# Antibody substitutions against a TonB C-terminal domain

The surface this antibody Fv covers has two main parts: a mostly polar stretch near the target's N terminus, and a patch of strand residues with several hydrophobic side chains. The target is a TonB C-terminal domain-containing protein from Comamonadaceae, and the sequence may represent just one domain of it.

Target sequence: MEVTQGQTQYIREPRVTYPAMSKRLGEAGVVIVAVYFNNAGIPKRAEIFKSSGYDRLDQAARDAALSSQVTPFRQPGANEATVYLLKAPFNFTLTQ

Starting design: VH: EVQLVQSGAEVKKPGASVKVSCKASGYNVLNYDMHWVRQAPGQGLEWMGRIEFFYGDTNYAQKFQGRVTMTRDTSISTAYMELSRLRSDDTAVYYCARFKGGYWGQGTLVTVSS VL: QSVLTQPPSVSEAPRQRVTISCSGSSSNIGSNYVHWYQQLPGKAPKLLIYYNNERPAGVSDRFSGSKSGTSASLAISGLQSEDEADYYCAAVDSSLLAHVFGGGTKLTVL

Predicted structure:
Amino acid sequence: MEVTQGQTQYIREPRVTYPAMSKRLGEAGVVIVAVYFNNAGIPKRAEIFKSSGYDRLDQAARDAALSSQVTPFRQPGANEATVYLLKAPFNFTLTQ
Amino acid sequence: EVQLVQSGAEVKKPGASVKVSCKASGYNVLNYDMHWVRQAPGQGLEWMGRIEFFYGDTNYAQKFQGRVTMTRDTSISTAYMELSRLRSDDTAVYYCARFKGGYWGQGTLVTVSS
Amino acid sequence: QSVLTQPPSVSEAPRQRVTISCSGSSSNIGSNYVHWYQQLPGKAPKLLIYYNNERPAGVSDRFSGSKSGTSASLAISGLQSEDEADYYCAAVDSSLLAHVFGGGTKLTVL
């Protein structure tokens, strides 16, 4: 089931680390990660839905998504095997 | 440094609406939620809702559903909270906050009186 | 009534230790992290403790948090006059899909 940010809340927010090499090389952009949560809100899998164009940023975003936890999902007709998809954005900007 | 700067105090009559702004600086707003919390005189903290900047998705406390609207303008790093059909018991200081890291605006007093 | 229950006030002498309790339920404290805020008179709240027992940079180690079951506790050691403030516990409530605060505890240092 696909959900929006408005249908859940972070219990543990993603831990985002801007890769040092990316900072040195001037790599920046937005990564959208498809994060797959179980019904308890624990992330089980994460895939790049929209790449920034830079592998380092994409992997940093995937790792951040997997460090998160959200509120449990309660959907009619769902069971313990139901998987919930959240498309989470990670914006890497070089602040000057 | 992270800063949240809110619009100035407002005096409203019952039945009116108020819109409070919160301008963020020192961080990338697209990566964080903005929360709104109010505090009536002599009372505790009351969570009103939040807005996520990237998509604009919102969650509202049930008490305010139907009366509150949270929006944002990413181009100026600003969040807004609008509360309609004001009553005297809506008199409070309204705070914006980025809960990650514990950053709060200075508060905006909204007084609702006849 | 606030969803999380705190004593309305506590007091203790300087240099002593005080604890502030926060009681909730399985849908909030029992399942989710507890955070603590300090509010000095006339000021915005300040984060003291997050994720049950972690301190932000710049917060003294005189402040510590703990959680057991559906209850949480803030401990303040070495009490100082500047610790006089209101203290709030907070958590996400999964049933309400909302953030909830305790009613606040006024700390007096005598």

All structures here are modeled, so every effect on binding is a prediction and not a measurement.

HC and LC mark the antibody's heavy and light chains, and residues without either prefix belong to the target. Numbering runs sequentially along each chain. Each design is compared with the baseline, the best design so far, which at first is the starting sequence.

## LC Y33->H + LC S94->R

What happens when one CDR-L1 ring shrinks and a CDR-L3 serine grows? LC Y33 packs against target I11 and R12 and hydrogen-bonds to R12, while LC S94 only grazes T71 and P72.

Predicted binding is weaker, and the baseline stays. The model cannot place this design reliably, so its contacts are unknown. Histidine may fall short of the tyrosine's partners, or arginine may be too bulky, but the pair cannot be separated.

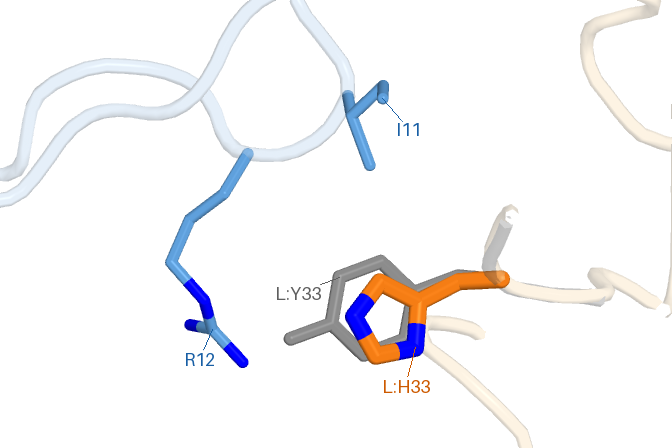
LC Y33->H is laid onto the baseline pose near target I11 and R12, with the old side chain gray, the new one orange and target residues blue. Each close-up shows one of several predicted models, with close polar atoms joined by dashes; the text goes by what most predictions agree on, which may be fewer bonds.

## LC Y51->M

How does methionine compare with tyrosine at this CDR-L2 position? LC Y51 hydrogen-bonds to the backbone of target E13.

The substitution gives weaker predicted binding and is dropped. No dependable pose emerges. Methionine has neither a hydroxyl nor a rigid ring, so the loss of the backbone bond is a plausible cause.

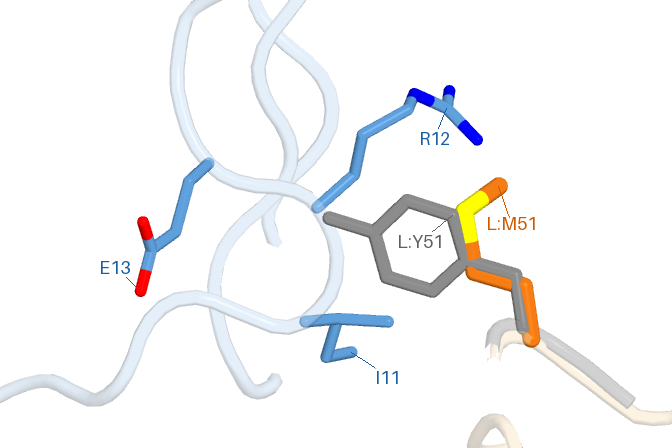
LC Y51->M is shown with target I11, R12 and E13.

## HC Y55->S

What if a CDR-H2 tyrosine keeps a hydroxyl but gives up its ring? HC Y55 rests against target P89 and hydrogen-bonds to the backbone of K87.

Binding is predicted to be weaker, so the tyrosine stays. The binding geometry is uncertain. Serine is probably too short to reach the strand backbone, and it offers no flat face to the proline.

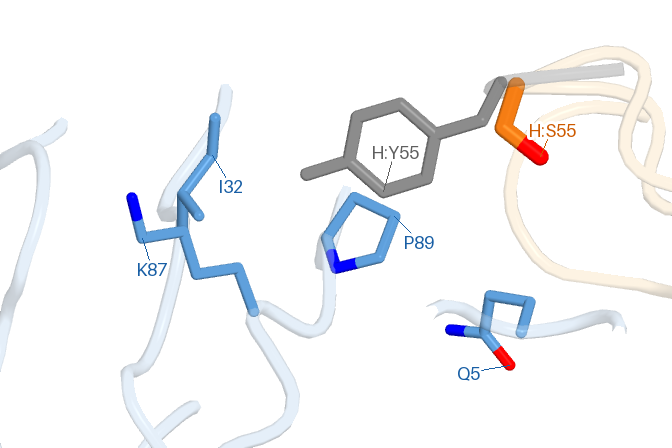
HC Y55->S is overlaid on the baseline pose beside target Q5, I32, K87 and P89.

## LC Y51->K

How does a positive charge fare next to a target glutamate? Lysine replaces LC Y51, the tyrosine bonded to the backbone of E13.

Predicted binding comes out weaker, leaving the baseline unchanged. The model settles on no clear arrangement. Lysine could in principle pair with E13, but target R12 is also close. Since neutral methionine also loses ground, the missing tyrosine is a simpler explanation than charge.

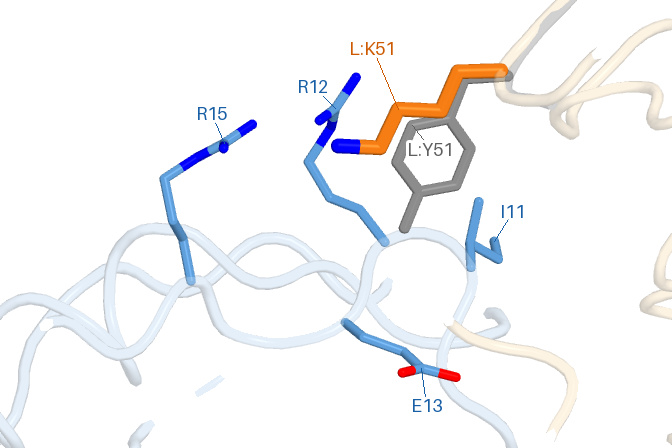
LC Y51->K is placed on the baseline pose among target I11, R12, E13 and R15.

## HC F54->H

What does a polar ring do in place of a nonpolar one? HC F54, in CDR-H2, lies against the target's strand residues V30, I32 and P89.

This design has weaker predicted binding and is set aside. Its pose is too uncertain to read. Histidine is smaller and has ring nitrogens that need partners, which likely makes it a poor match for this hydrocarbon patch.

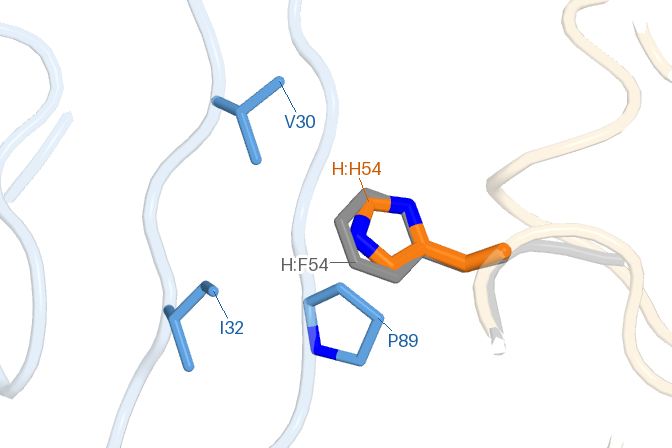
HC F54->H is superimposed on the baseline pose with target V30, I32 and P89.

## HC N31->L + LC S94->N

What follows when CDR-H1 loses an amide and CDR-L3 gains one? HC N31 packs on target N91 and hydrogen-bonds to its backbone. LC S94 makes only glancing contact with T71 and P72.

Together they make predicted binding weaker, and neither is kept. There is no trustworthy pose to inspect. Leucine's side chain cannot make the backbone bond, which may matter, though the larger residue at LC 94 could also be responsible.

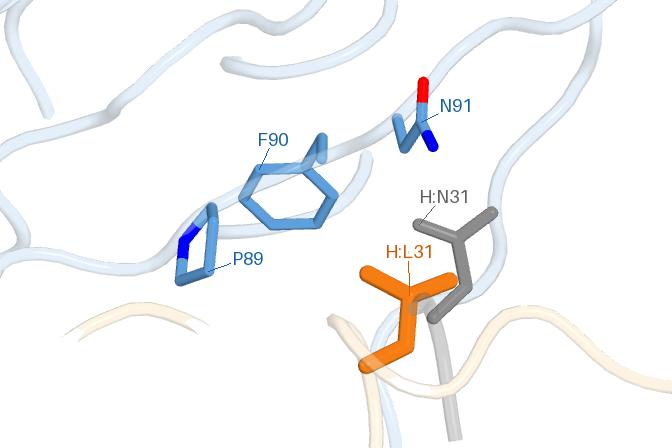
HC N31->L is shown next to target P89, F90 and N91.

## HC N28->G + HC R50->I

How does the interface respond to replacing two polar side chains? HC N28, in CDR-H1, packs against target N91 and hydrogen-bonds to T93. HC R50, in CDR-H2, bonds to the backbone of Q5 and T8 and leans on Q9.

The prediction is weaker binding, so the starting design remains the baseline. The complex cannot be modeled with confidence. Neither glycine nor isoleucine can make side-chain hydrogen bonds, and either loss could account for the result.

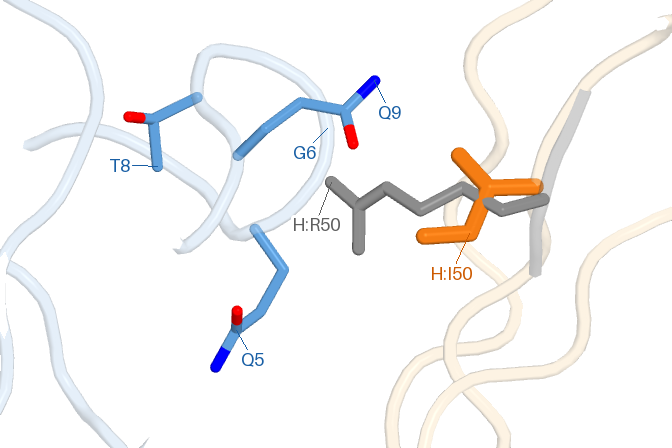
HC R50->I is laid onto the baseline pose near target Q5, G6, T8 and Q9.

## HC L30->I + LC L97->K

What happens when one leucine changes shape and another becomes charged? HC L30, in CDR-H1, packs on target N91. LC L97, in CDR-L3, packs against Q7, T8, Q9 and T71, and its backbone hydrogen-bonds to Q9.

Predicted binding is much stronger, and this design becomes the baseline. HC I30 touches P89 as well as N91. LC K97 gives up the leucine's packing, keeps the backbone bond to Q9 and adds a bond to the backbone of P72. Elsewhere, HC W47 comes against Q9 and HC F54 loses touch with V30.

Isoleucine's branch near the backbone may fit the strand surface better, and lysine's long arm suits reaching a backbone carbonyl. Neither can be given the credit alone.

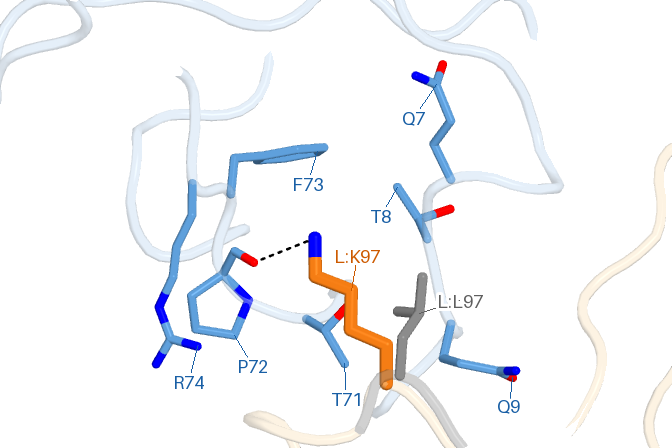
LC L97->K is shown with target Q7, T8, Q9, T71 and P72.

## LC S94->A

What is the effect of removing a single hydroxyl? In the new baseline, LC S94 just brushes target I11, T71 and P72.

Binding is predicted to be much weaker, so serine is retained. The model finds no convincing pose, and such light contacts do not explain the size of the drop. The hydroxyl might help shape CDR-L3, which would also fit the earlier designs with arginine or asparagine here.

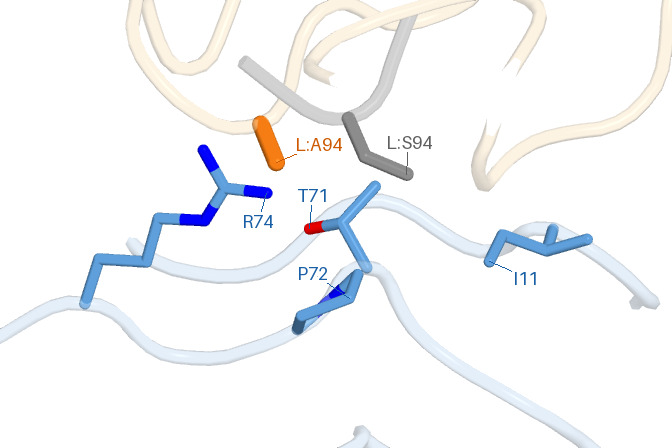
LC S94->A is shown beside target I11, T71, P72 and R74.

## HC N28->K

How does a long, charged side chain compare with a short amide? HC N28 now hydrogen-bonds to both target N91 and T93, and packs against N91.

The result is much weaker predicted binding, and the baseline holds. The design's placement is unresolved. Asparagine can both donate and accept hydrogen bonds at short range, which probably suits these polar partners. Lysine only donates, and the earlier glycine has no side chain to offer.

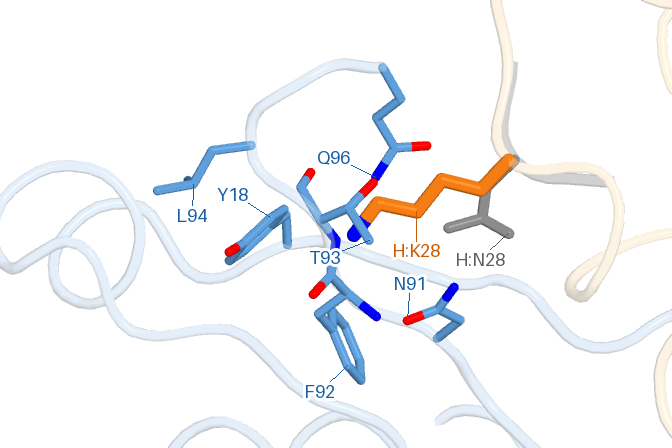
HC N28->K is overlaid on the baseline pose near target N91, F92 and T93.

## HC N31->H + LC Y33->L

What comes of adding a ring to CDR-H1 while removing one from CDR-L1? HC N31 hydrogen-bonds to the backbone of target N91. LC Y33 lies against I11 and R12 and bonds to R12.

Predicted binding is much weaker, and both substitutions are discarded. No reliable contacts can be read. Histidine may not reproduce the amide's geometry, and leucine lacks tyrosine's flat face and hydroxyl. Neither position is changed alone in any design, so the cause remains open.

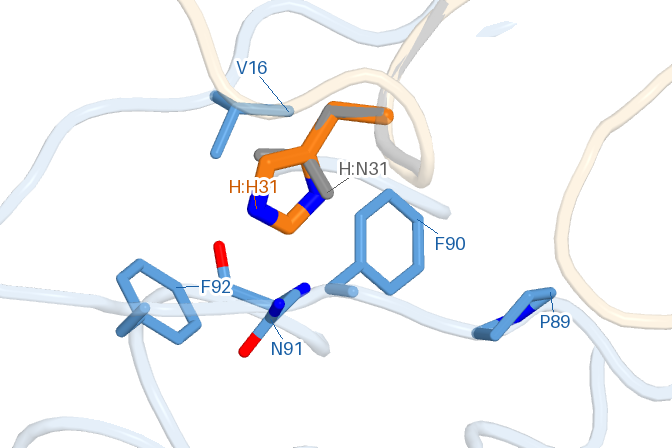
HC N31->H is placed on the baseline pose with target V16, P89, F90, N91 and F92.

## HC D57->E + LC K97->L

What if a CDR-H2 acid is lengthened while LC 97 returns to leucine? HC D57 packs on target Q5 and hydrogen-bonds to its backbone. LC K97 bonds to the backbone of P72 and, through its own backbone, to Q9.

The pair gives stronger predicted binding and becomes the baseline. HC E57 packs against Q5 and G6, and its backbone partner is now G6. LC L97 recovers its packing on Q7, T8, Q9 and T71 and keeps the bond to Q9. HC W47 no longer packs on Q9, and HC R50 loses a hydrogen bond to it.

Glutamate's extra reach may suit the short helix at Q5 to Q7, and leucine's packing may also help. Their shares are unknown, but lysine is evidently not needed to maintain the earlier predicted gain.

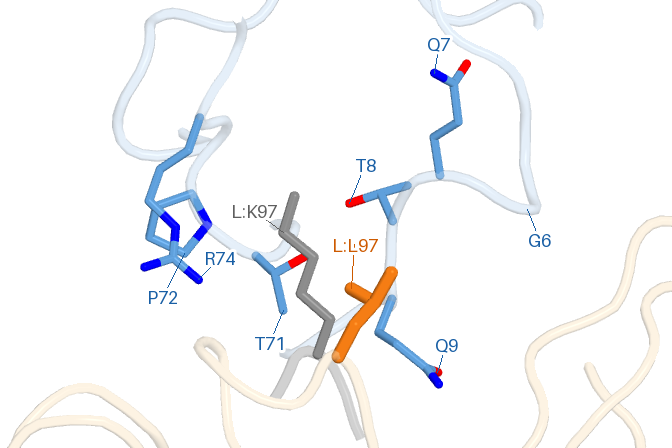
LC K97->L is shown among target Q7, T8, Q9, T71 and P72.

## LC L97->F

How does an aromatic side chain behave in the same spot? LC L97 sits against target Q7, T8, Q9 and T71, with its backbone bonded to Q9.

Predicted binding is about the same, so leucine stays. LC F97 preserves the contacts with Q7, T8 and Q9, including the hydrogen bond, but misses T71. HC N31 gains packing on N91, while HC N59 loses its packing on Q9. The position seems tolerant, perhaps because its bond to Q9 comes from the backbone and survives with leucine, lysine or phenylalanine.

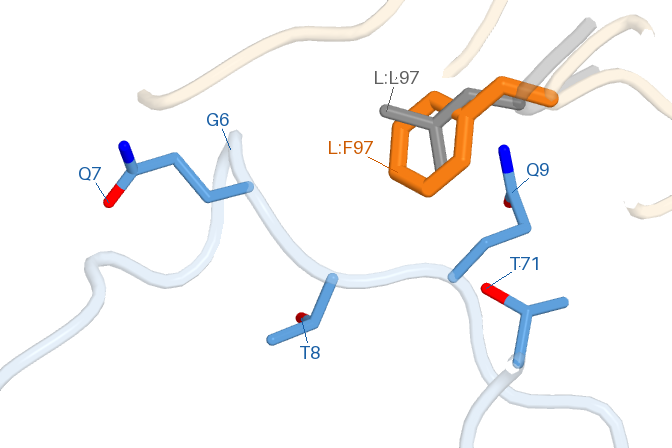
LC L97->F is shown with target G6, Q7, T8, Q9 and T71.

## HC F54->M

What happens when a hydrophobic ring becomes a flexible hydrophobic chain? In this baseline, HC F54 packs against target I32 and P89.

Much weaker binding is predicted, and phenylalanine is kept. The model offers no firm pose. Taken with the histidine design, this suggests that neither a ring nor hydrophobicity is sufficient alone, and that the patch favors a broad, rigid, nonpolar face.

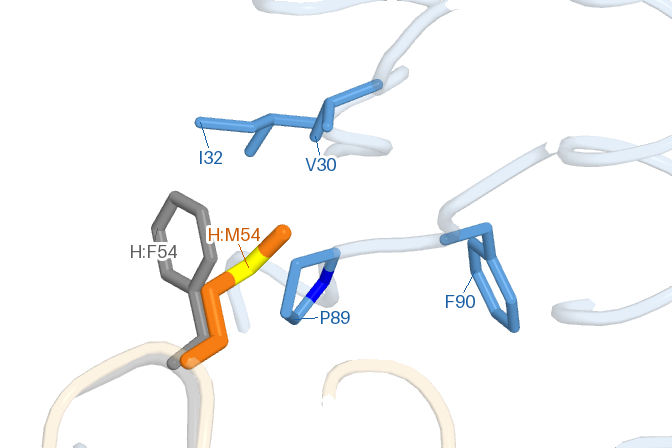
HC F54->M is superimposed on the baseline pose beside target V30, I32, P89 and F90.

## LC N32->T

How does threonine compare with asparagine in CDR-L1? LC N32 packs against the hydrophobic side chain of target I11.

Predicted binding is stronger, and the substitution is carried forward. LC T32 still packs on I11, while neighboring LC Y33 loses its hydrogen bond to R12 and is modeled bonding to Q69. Threonine's methyl group may suit isoleucine better than an amide does, although the contacts alone do not explain the gain.

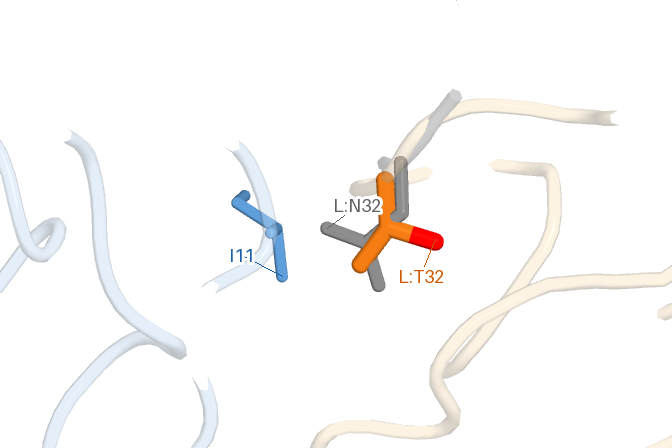
LC N32->T is shown next to target I11.

## The best design

The best design carries HC L30->I + HC D57->E + LC N32->T. Its interface is modeled with confidence, and its predicted binding is much stronger than that of the starting design.

Final design: VH: EVQLVQSGAEVKKPGASVKVSCKASGYNVINYDMHWVRQAPGQGLEWMGRIEFFYGETNYAQKFQGRVTMTRDTSISTAYMELSRLRSDDTAVYYCARFKGGYWGQGTLVTVSS VL: QSVLTQPPSVSEAPRQRVTISCSGSSSNIGSTYVHWYQQLPGKAPKLLIYYNNERPAGVSDRFSGSKSGTSASLAISGLQSEDEADYYCAAVDSSLLAHVFGGGTKLTVL

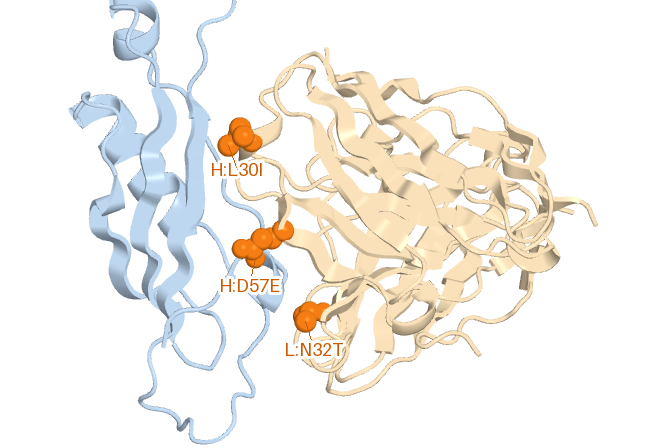
The final complex shows the target in pale blue and the binder in pale orange, with side chains that differ from the start as orange spheres.

## What this target wants from a binder

On the strand patch, the predictions favor aromatic residues: phenylalanine at HC 54 against I32 and P89, and tyrosine at HC 55 against P89 and the K87 backbone. Beside them, they favor a short amide at HC 28 for N91 and T93. The best design also has isoleucine at HC 30 and asparagine at HC 31, though neither is tested alone.

Along the N-terminal stretch, the favored design offers long polar side chains to the target backbone, with HC R50 reaching Q5 and T8 and HC E57 reaching G6. The evidence for both comes from paired substitutions. Around I11 to E13, the predictions favor threonine at LC 32 and tyrosine at LC 51, with LC Y33 supported less directly. LC 97 accepts leucine or phenylalanine while its backbone holds Q9.

The predictions argue against trading the interface aromatics for smaller or more flexible residues, placing lysine at HC 28, or replacing LC S94, however light its contacts appear.